# Editing a minibinder against LSm6

The target is the eukaryotic U6 snRNA-associated Sm-like protein LSm6.

Target sequence: MPSPSPSPAPDSGAEAAPAKGSPSDFLKHVIGKRVVVRLTSGIDYKGVLTCLDGYMNIALEDCAEWVGGQRRGVYGDAFVRGNNVLYITAA

Starting binder sequence: PSVKEMVVREAKEEFERLASRLSKKDQEILEDMIEYLEEMDEGEEEEPIRYYRNFLVLINVLAN

Structure prediction before any mutation:
Amino acid sequence: MPSPSPSPAPDSGAEAAPAKGSPSDFLKHVIGKRVVVRLTSGIDYKGVLTCLDGYMNIALEDCAEWVGGQRRGVYGDAFVRGNNVLYITAA
Amino acid sequence: PSVKEMVVREAKEEFERLASRLSKKDQEILEDMIEYLEEMDEGEEEEPIRYYRNFLVLINVLAN
């Protein structure tokens, strides 16, 4: 018989312990924004950021591939490995 | 200077350059990130570079 939900999280401290205890907390601020992801290969992926970690692994939705200023394809959900990412900026 | 010191300096310079384009709330978020970077253990030099790249993502998204 599985137990009830786990105990409340210990993050209810007196201070707002967001960025102090978790580097991923500041990355939450960009989730949901439309971005351009430039790969080291020169390919751009444009889409809505749904996941980003500290290694630049990225999940996008409504994703389109752009090369040389031309849209080369439209994808739904996409995952980009961080080792291929050069930078991310606002769309 | 150490890699950490270099990336901390670069992050502060970029923040100063873009601060007028940022809301007060966004400035506070980015200042917290810089503080986190300053507090990182210098024994893992690759981690400061990785966090600096994350800082660049955030400030460029927020400032534009």

All structures and binding outcomes here came from computed models of the complex, and none was measured.

## 1. M33L/Y36I

With M33L/Y36I in place, the target was predicted to be engaged worse than by the baseline, here the starting design. Both edits put branched aliphatic side chains in binder helix 2, replacing a flexible methionine and an aromatic tyrosine. Neither design could be placed reliably on the target, so contacts could not explain the difference.

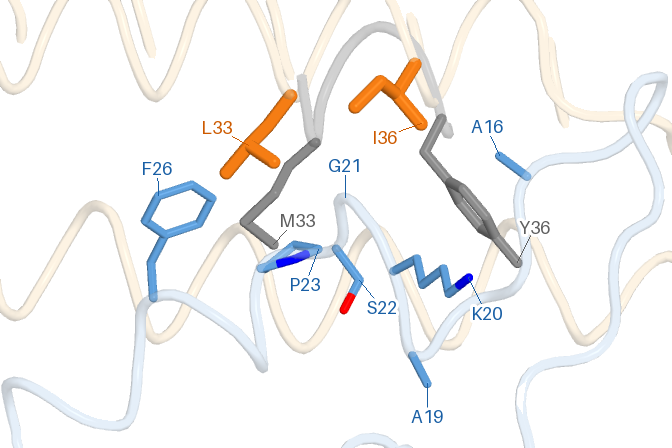
M33L/Y36I near target Gly21, Ser22, Pro23 and Phe26, with old side chains in gray, new ones in orange and target residues in blue. Dashes in these pictures mark polar contacts in a single prediction; the text goes by what most predictions agree on, which may be fewer bonds.

## 2. L62R

The L62R variant lost predicted affinity. It traded a hydrophobic leucine near the end of binder helix 3 for a long, positively charged side chain. The binding mode remained uncertain, with no identifiable partner for the charge, and the edit was dropped.

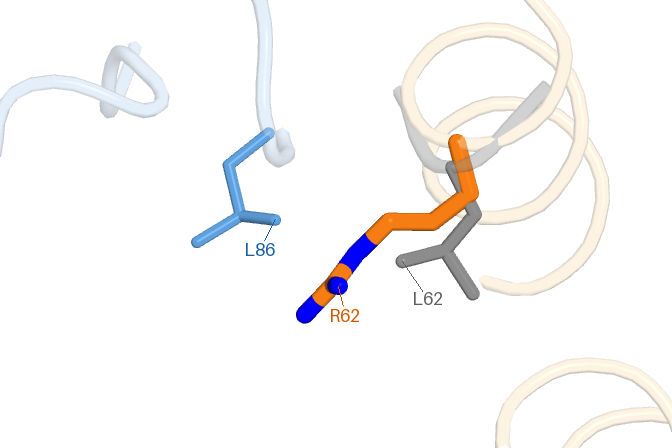
L62R with target Leu86, the old binder laid onto the new pose.

## 3. N60L

Judged against the baseline, the N60L variant's modelled hold on the target was looser. Replacing a polar amide with leucine made binder helix 3 greasier, but extra hydrophobicity at this position did not produce a well-defined complex. The binder kept Asn60.

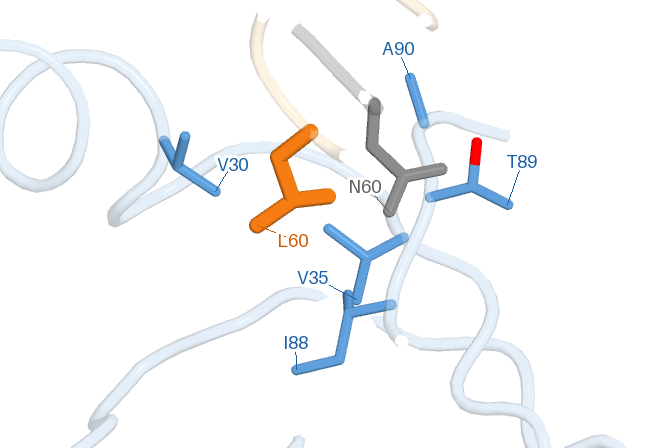
N60L with target Val30, Val35, Ile88 and Thr89.

## 4. M33Q/N60S

M33Q/N60S, applied to the starting design, yielded a looser predicted binder. The first edit made a helix 2 position polar, and the second shortened a polar side chain in helix 3. There was still no trustworthy interface to interpret, and neither edit was kept.

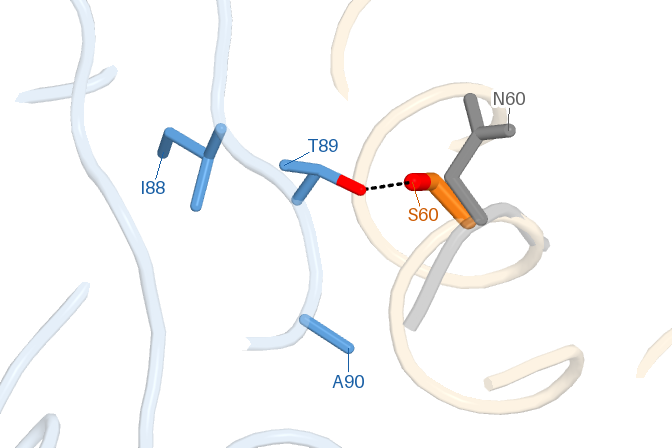
N60S with target Ile88, Thr89 and Ala90.

## 5. R50T

The predictions classed R50T as affinity-reducing. Threonine removed a positive charge from binder helix 3 and is generally less comfortable in a helix than arginine. Either could have mattered, but the docking was too uncertain to say, and the arginine stayed.

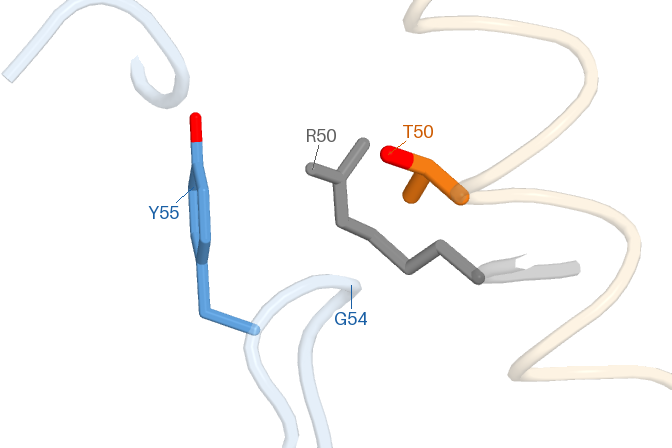
R50T with target Gly54 and Tyr55.

## 6. Y51P/L62M

Y51P/L62M appeared detrimental to predicted binding. Both edits lay in binder helix 3. Proline lacks the backbone NH that helical hydrogen bonding uses, which made it a plausible culprit, though it was not tested alone and no dependable contacts were available. The starting design remained the baseline.

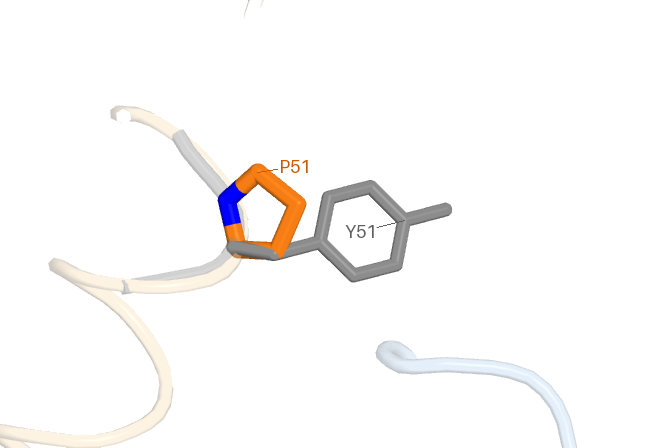
Y51P, with the old binder laid onto the new pose and no target residue close enough to draw.

## 7. N54M

With N54M in place, the target was predicted to be engaged far better than by the baseline. The binder now settled into a defined position, with its Met54, in helix 3, lying against target Pro23, Leu27, Gly54 and Met56.

That patch is largely nonpolar. Burying an asparagine there would cost its amide the hydrogen bonds it makes with water, whereas methionine is longer, hydrophobic and flexible enough to follow an uneven surface. It probably supplied an anchor the binder had lacked. This variant became the baseline.

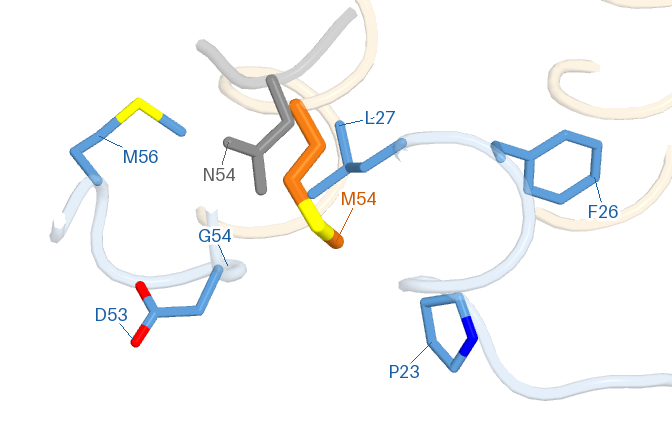
N54M with target Pro23, Phe26, Leu27, Gly54 and Met56.

## 8. Y51F

The Y51F variant gained predicted affinity. In binder helix 3, Tyr51 had touched target Pro23 and Phe26, while the new phenylalanine touched only Phe26, so the gain did not come from reaching more of the target. The edit kept the ring and removed the hydroxyl, which may have been poorly accommodated beside these nonpolar residues. Y51F was carried forward with N54M.

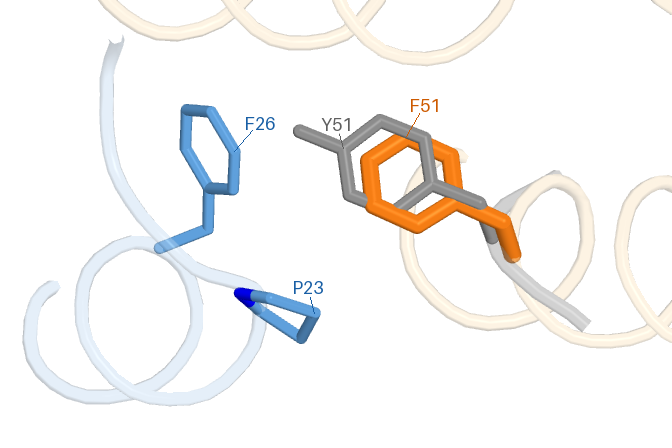
Y51F with target Pro23 and Phe26.

## 9. A19K/L37F

Compared with the baseline, the A19K/L37F variant had a firmer computed hold on the target. Binder position 19, in helix 1, made no lasting contact as either residue. In helix 2, Leu37 had made none either, but Phe37 reached target Pro23, and aromatic faces generally pair well with proline rings.

The surrounding interface shifted too. Binder Met33 and Met40 gained contact with target Pro23, and binder Tyr36 with target Ser22. Meanwhile binder Phe51 left target Phe26, and binder Leu58 left target Leu27 and Val30. L37F looked the likelier cause, but the edits were never separated. Both entered the baseline.

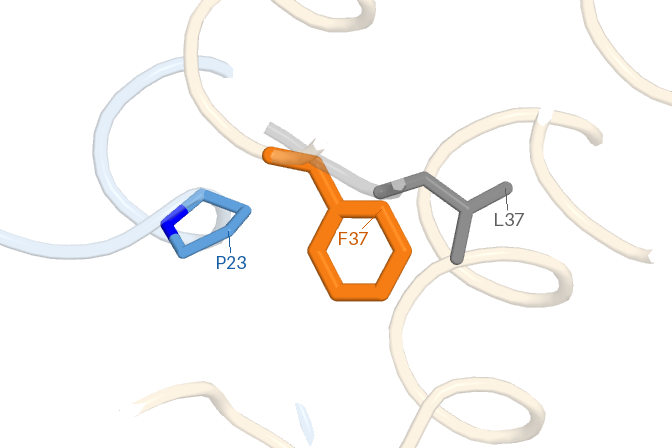
L37F with target Pro23.

## 10. M33F/M54L

Applying M33F/M54L yielded a looser binder in the models. Binder Phe33 retained the methionine's contacts with target Pro23 and Phe26. Binder Leu54 still met target Leu27 and Gly54, but no longer reached Pro23 or Ser24.

Binder Phe37, Met40 and Glu46 also came away from target Pro23. Further along, binder Leu58 picked up target Leu27 and Val30, and binder Leu62 also met Val30. Either the shorter leucine or the bulkier ring could have shifted the fit. Both edits were discarded.

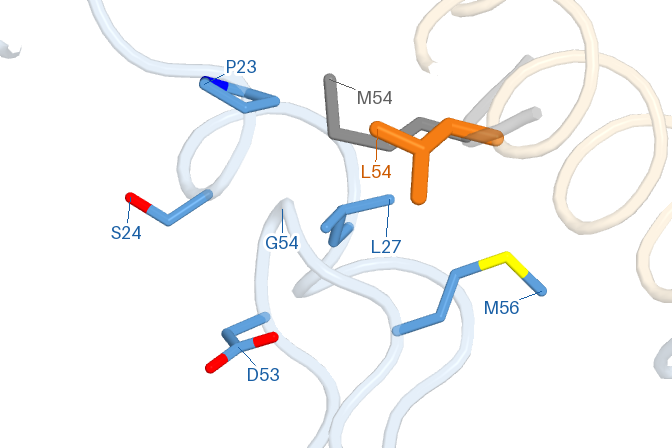
M54L with target Pro23, Ser24, Leu27 and Gly54.

## 11. P48L

P48L came out as affinity-reducing in the predictions. Neither proline nor leucine at this position, early in binder helix 3, touched the target consistently. Even so, binder Met33 and Phe37 lost target Pro23 and binder Tyr36 lost target Gly21, while binder Leu58 and Leu62 gained target Val30.

Proline often suits the first turn of a helix, and here it may have helped set the angle between helices 2 and 3. It stayed in the baseline.

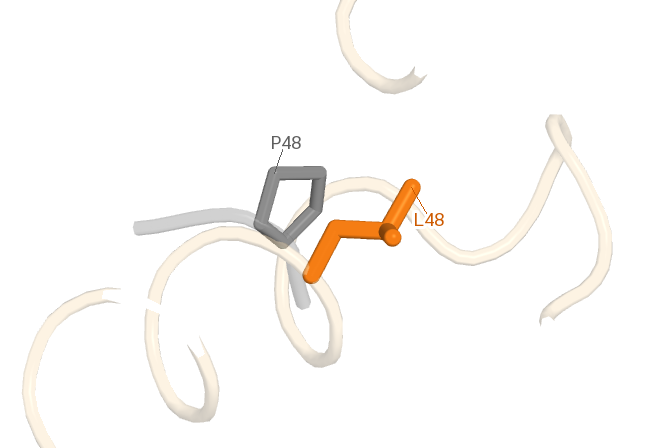
P48L, with no target residue near enough to draw.

## 12. D32Y/L58M

D32Y/L58M appeared to harm modelled binding. In binder helix 2, Tyr32 rested on target Phe26, as the aspartate had. In helix 3, Met58 kept the leucine's contact with target Phe26 and added Leu27 and His29. Binder Leu62 gained target Val30, but binder Met33 lost target Pro23.

As in the previous two variants, new contacts toward Val30 seemed a poor exchange for coverage of the target's proline. Neither edit was retained.

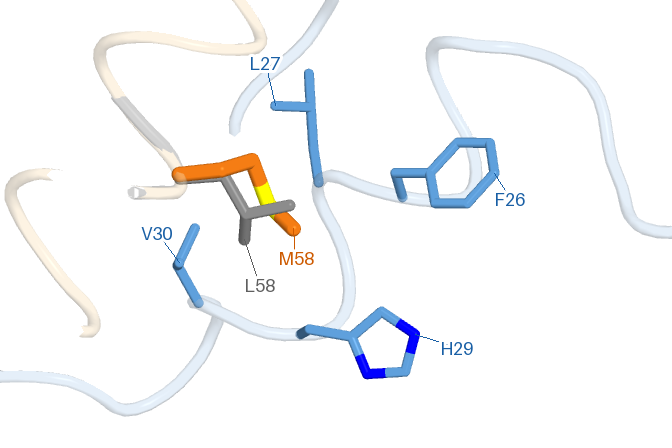
L58M with target Phe26, Leu27, His29 and Val30.

## 13. K25E

With K25E in place, the target was predicted to be engaged about as well as by the baseline. The edit reversed a charge in binder helix 2, but neither side chain had a persistent partner on the target, which probably explained the indifference. The baseline kept Lys25.

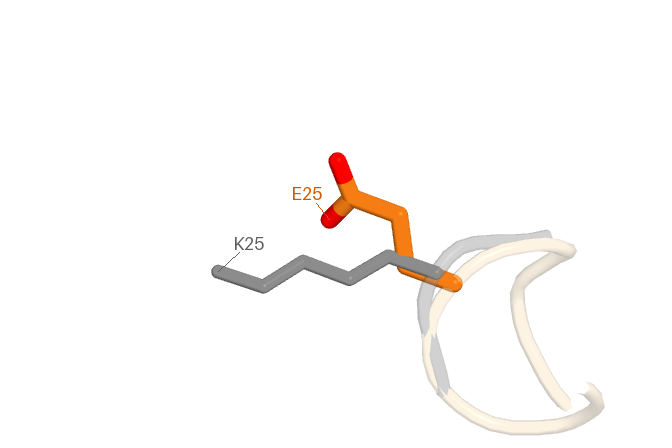
K25E, with no target residue within drawing range.

## 14. M33T/V61A

The M33T/V61A variant lost a great deal of predicted affinity. Binder Met33 had covered target Pro23 and Phe26, while binder Val61, late in helix 3, had nestled among target Val30, Lys33, Val35 and Thr89. With both shortened, the binder no longer had a reliable placement.

Removing nonpolar bulk from separate parts of the interface probably undermined it, though each edit's share was unknown. The baseline was unchanged.

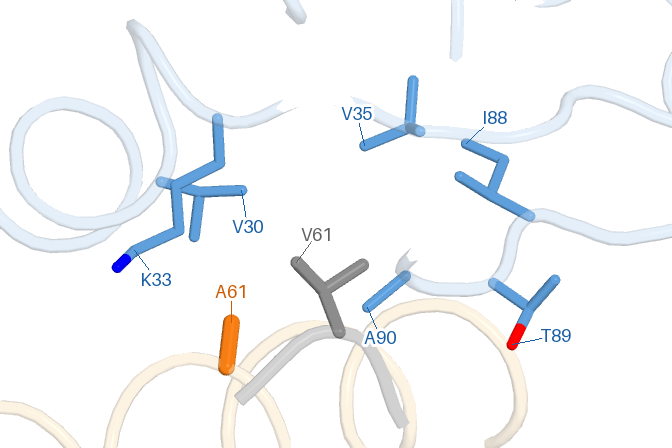
V61A with target Val30, Lys33, Val35 and Thr89.

## 15. R50I

Set against the baseline, the R50I variant's predicted hold was far looser. Binder Arg50 had lain along target Gly54 and Tyr55, whereas isoleucine reached only the glycine. Arginine's long chain and flat, charged tip are well suited to lying against a tyrosine, and a short, branched residue probably could not substitute. That reading also fitted the earlier loss with threonine, although that complex was poorly defined. Arginine was retained.

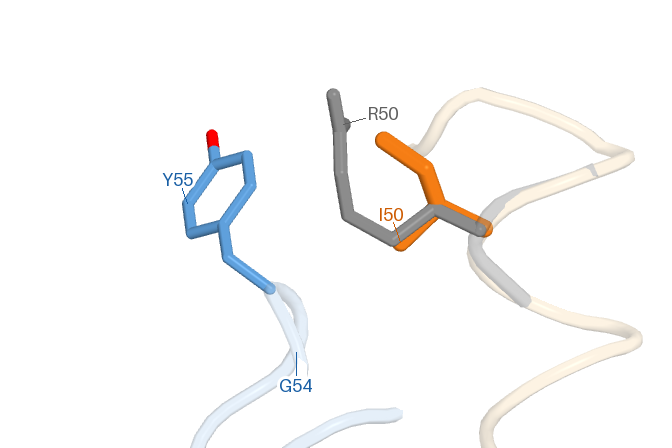
R50I with target Gly54 and Tyr55.

## 16. Q27R

Q27R yielded a binder computed to be roughly equivalent to the baseline. This helix 2 position had no stable target contact before or after. Elsewhere, binder Tyr36 gained a hydrogen bond to the backbone of target Ser22, but it brought no clear benefit, and the edit was not carried forward.

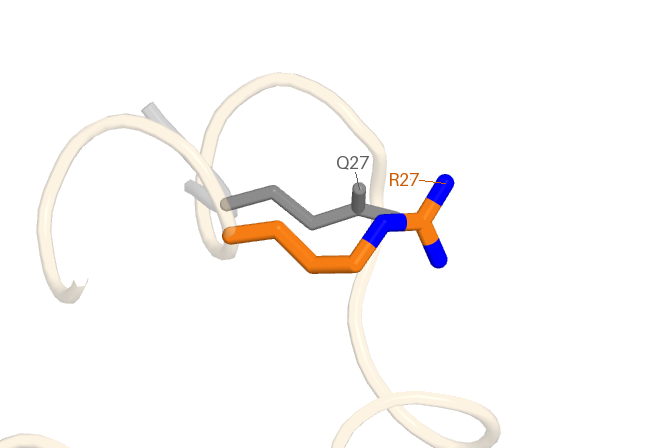
Q27R, with no target residue close enough to show.

## 17. M54R

The models classed M54R as strongly affinity-reducing. Binder Met54 had fitted against target Pro23, Ser24, Leu27 and Gly54, and with arginine there no convincing binding mode remained. Arginine is also long and flexible, so the likely problem was bringing a charged, bulkier tip into a mostly nonpolar site. The methionine stayed.

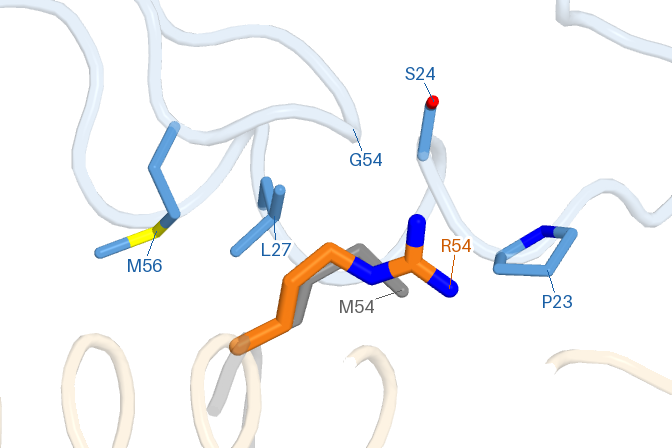
M54R with target Pro23, Ser24, Leu27, Gly54 and Met56.

## 18. E46D/V57L

E46D/V57L appeared highly detrimental to predicted binding. In the binder loop before helix 3, Glu46 had touched target Pro23, and the shorter aspartate did not. In helix 3, Leu57 kept the valine's contacts with target Met56 and Ile88 and added Val30 and Leu52.

However, binder Phe37 lost target Pro23, and binder Val61 lost target Val35. The larger leucine may have propped the surfaces apart, or the shortened acid may have weakened the grip on the proline. Neither edit was kept.

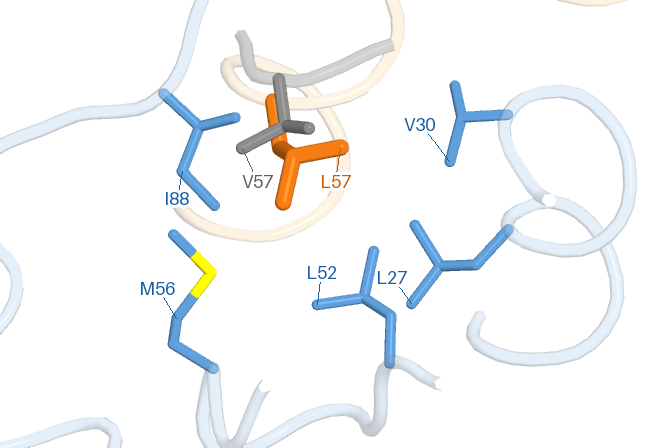
V57L with target Val30, Leu52, Met56 and Ile88.

## 19. R53M/M54S

With R53M/M54S in place, the target was predicted to be engaged far worse than by the baseline. Binder Arg53, in helix 3, had formed a hydrogen bond to the backbone of target Val85, which a methionine side chain cannot donate. Next door, a small polar serine replaced the methionine that had spanned target Pro23, Ser24, Leu27 and Gly54.

The binder's position became uncertain again, as with asparagine or arginine at its position 54, although R53M may have contributed too. Both edits were dropped.

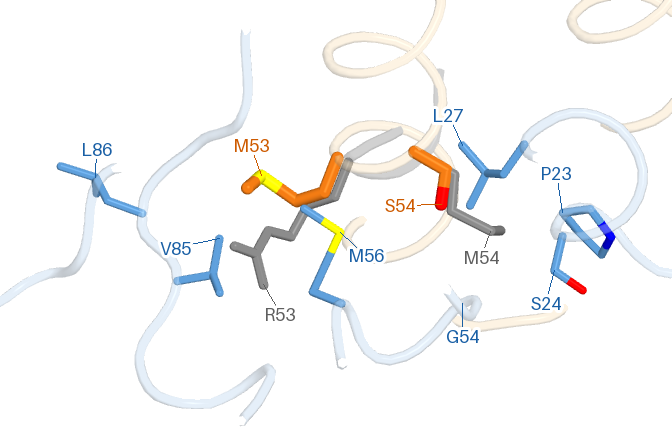
R53M/M54S with target Pro23, Ser24, Leu27, Gly54 and Val85.

## The best design and what the target favors

The best design was variant 9, carrying A19K/L37F/Y51F/N54M. It was predicted to bind far better than the start, with a confidently modelled interface.

Final sequence: PSVKEMVVREAKEEFERLKSRLSKKDQEILEDMIEYFEEMDEGEEEEPIRFYRMFLVLINVLAN

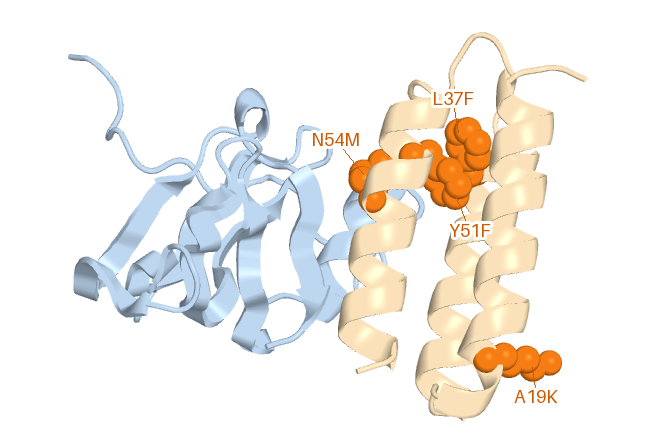
The whole final complex, with the target in pale blue, the binder in pale orange and the side chains that differ from the start as orange spheres.

The predictions favored a mostly hydrophobic face, built from binder helices 2 and 3, against the target helix bearing Pro23, Phe26 and Leu27. The clearest preference was for methionine at binder position 54. Phenylalanine beat tyrosine at binder position 51 and ended up against target Pro23, alongside binder Met33, Tyr36, Phe37, Met40 and Glu46. Tyr36 also hydrogen-bonded to the backbone of target Gly21, while binder Asp32 and Leu58 met target Phe26.

Around that core, the favored binder had long arginines at 50 and 53, reaching target Tyr55 and the Val85 backbone, and compact valines at 57 and 61 against the target's strands. Arg50 was tested alone, whereas the evidence for the other three came from paired edits.

The predictions argued against polar or charged residues at binder position 54, short branched ones at 50, and replacing Pro48 with leucine. They also disfavored every variant that gained contact around target Val30 while giving some up at target Pro23.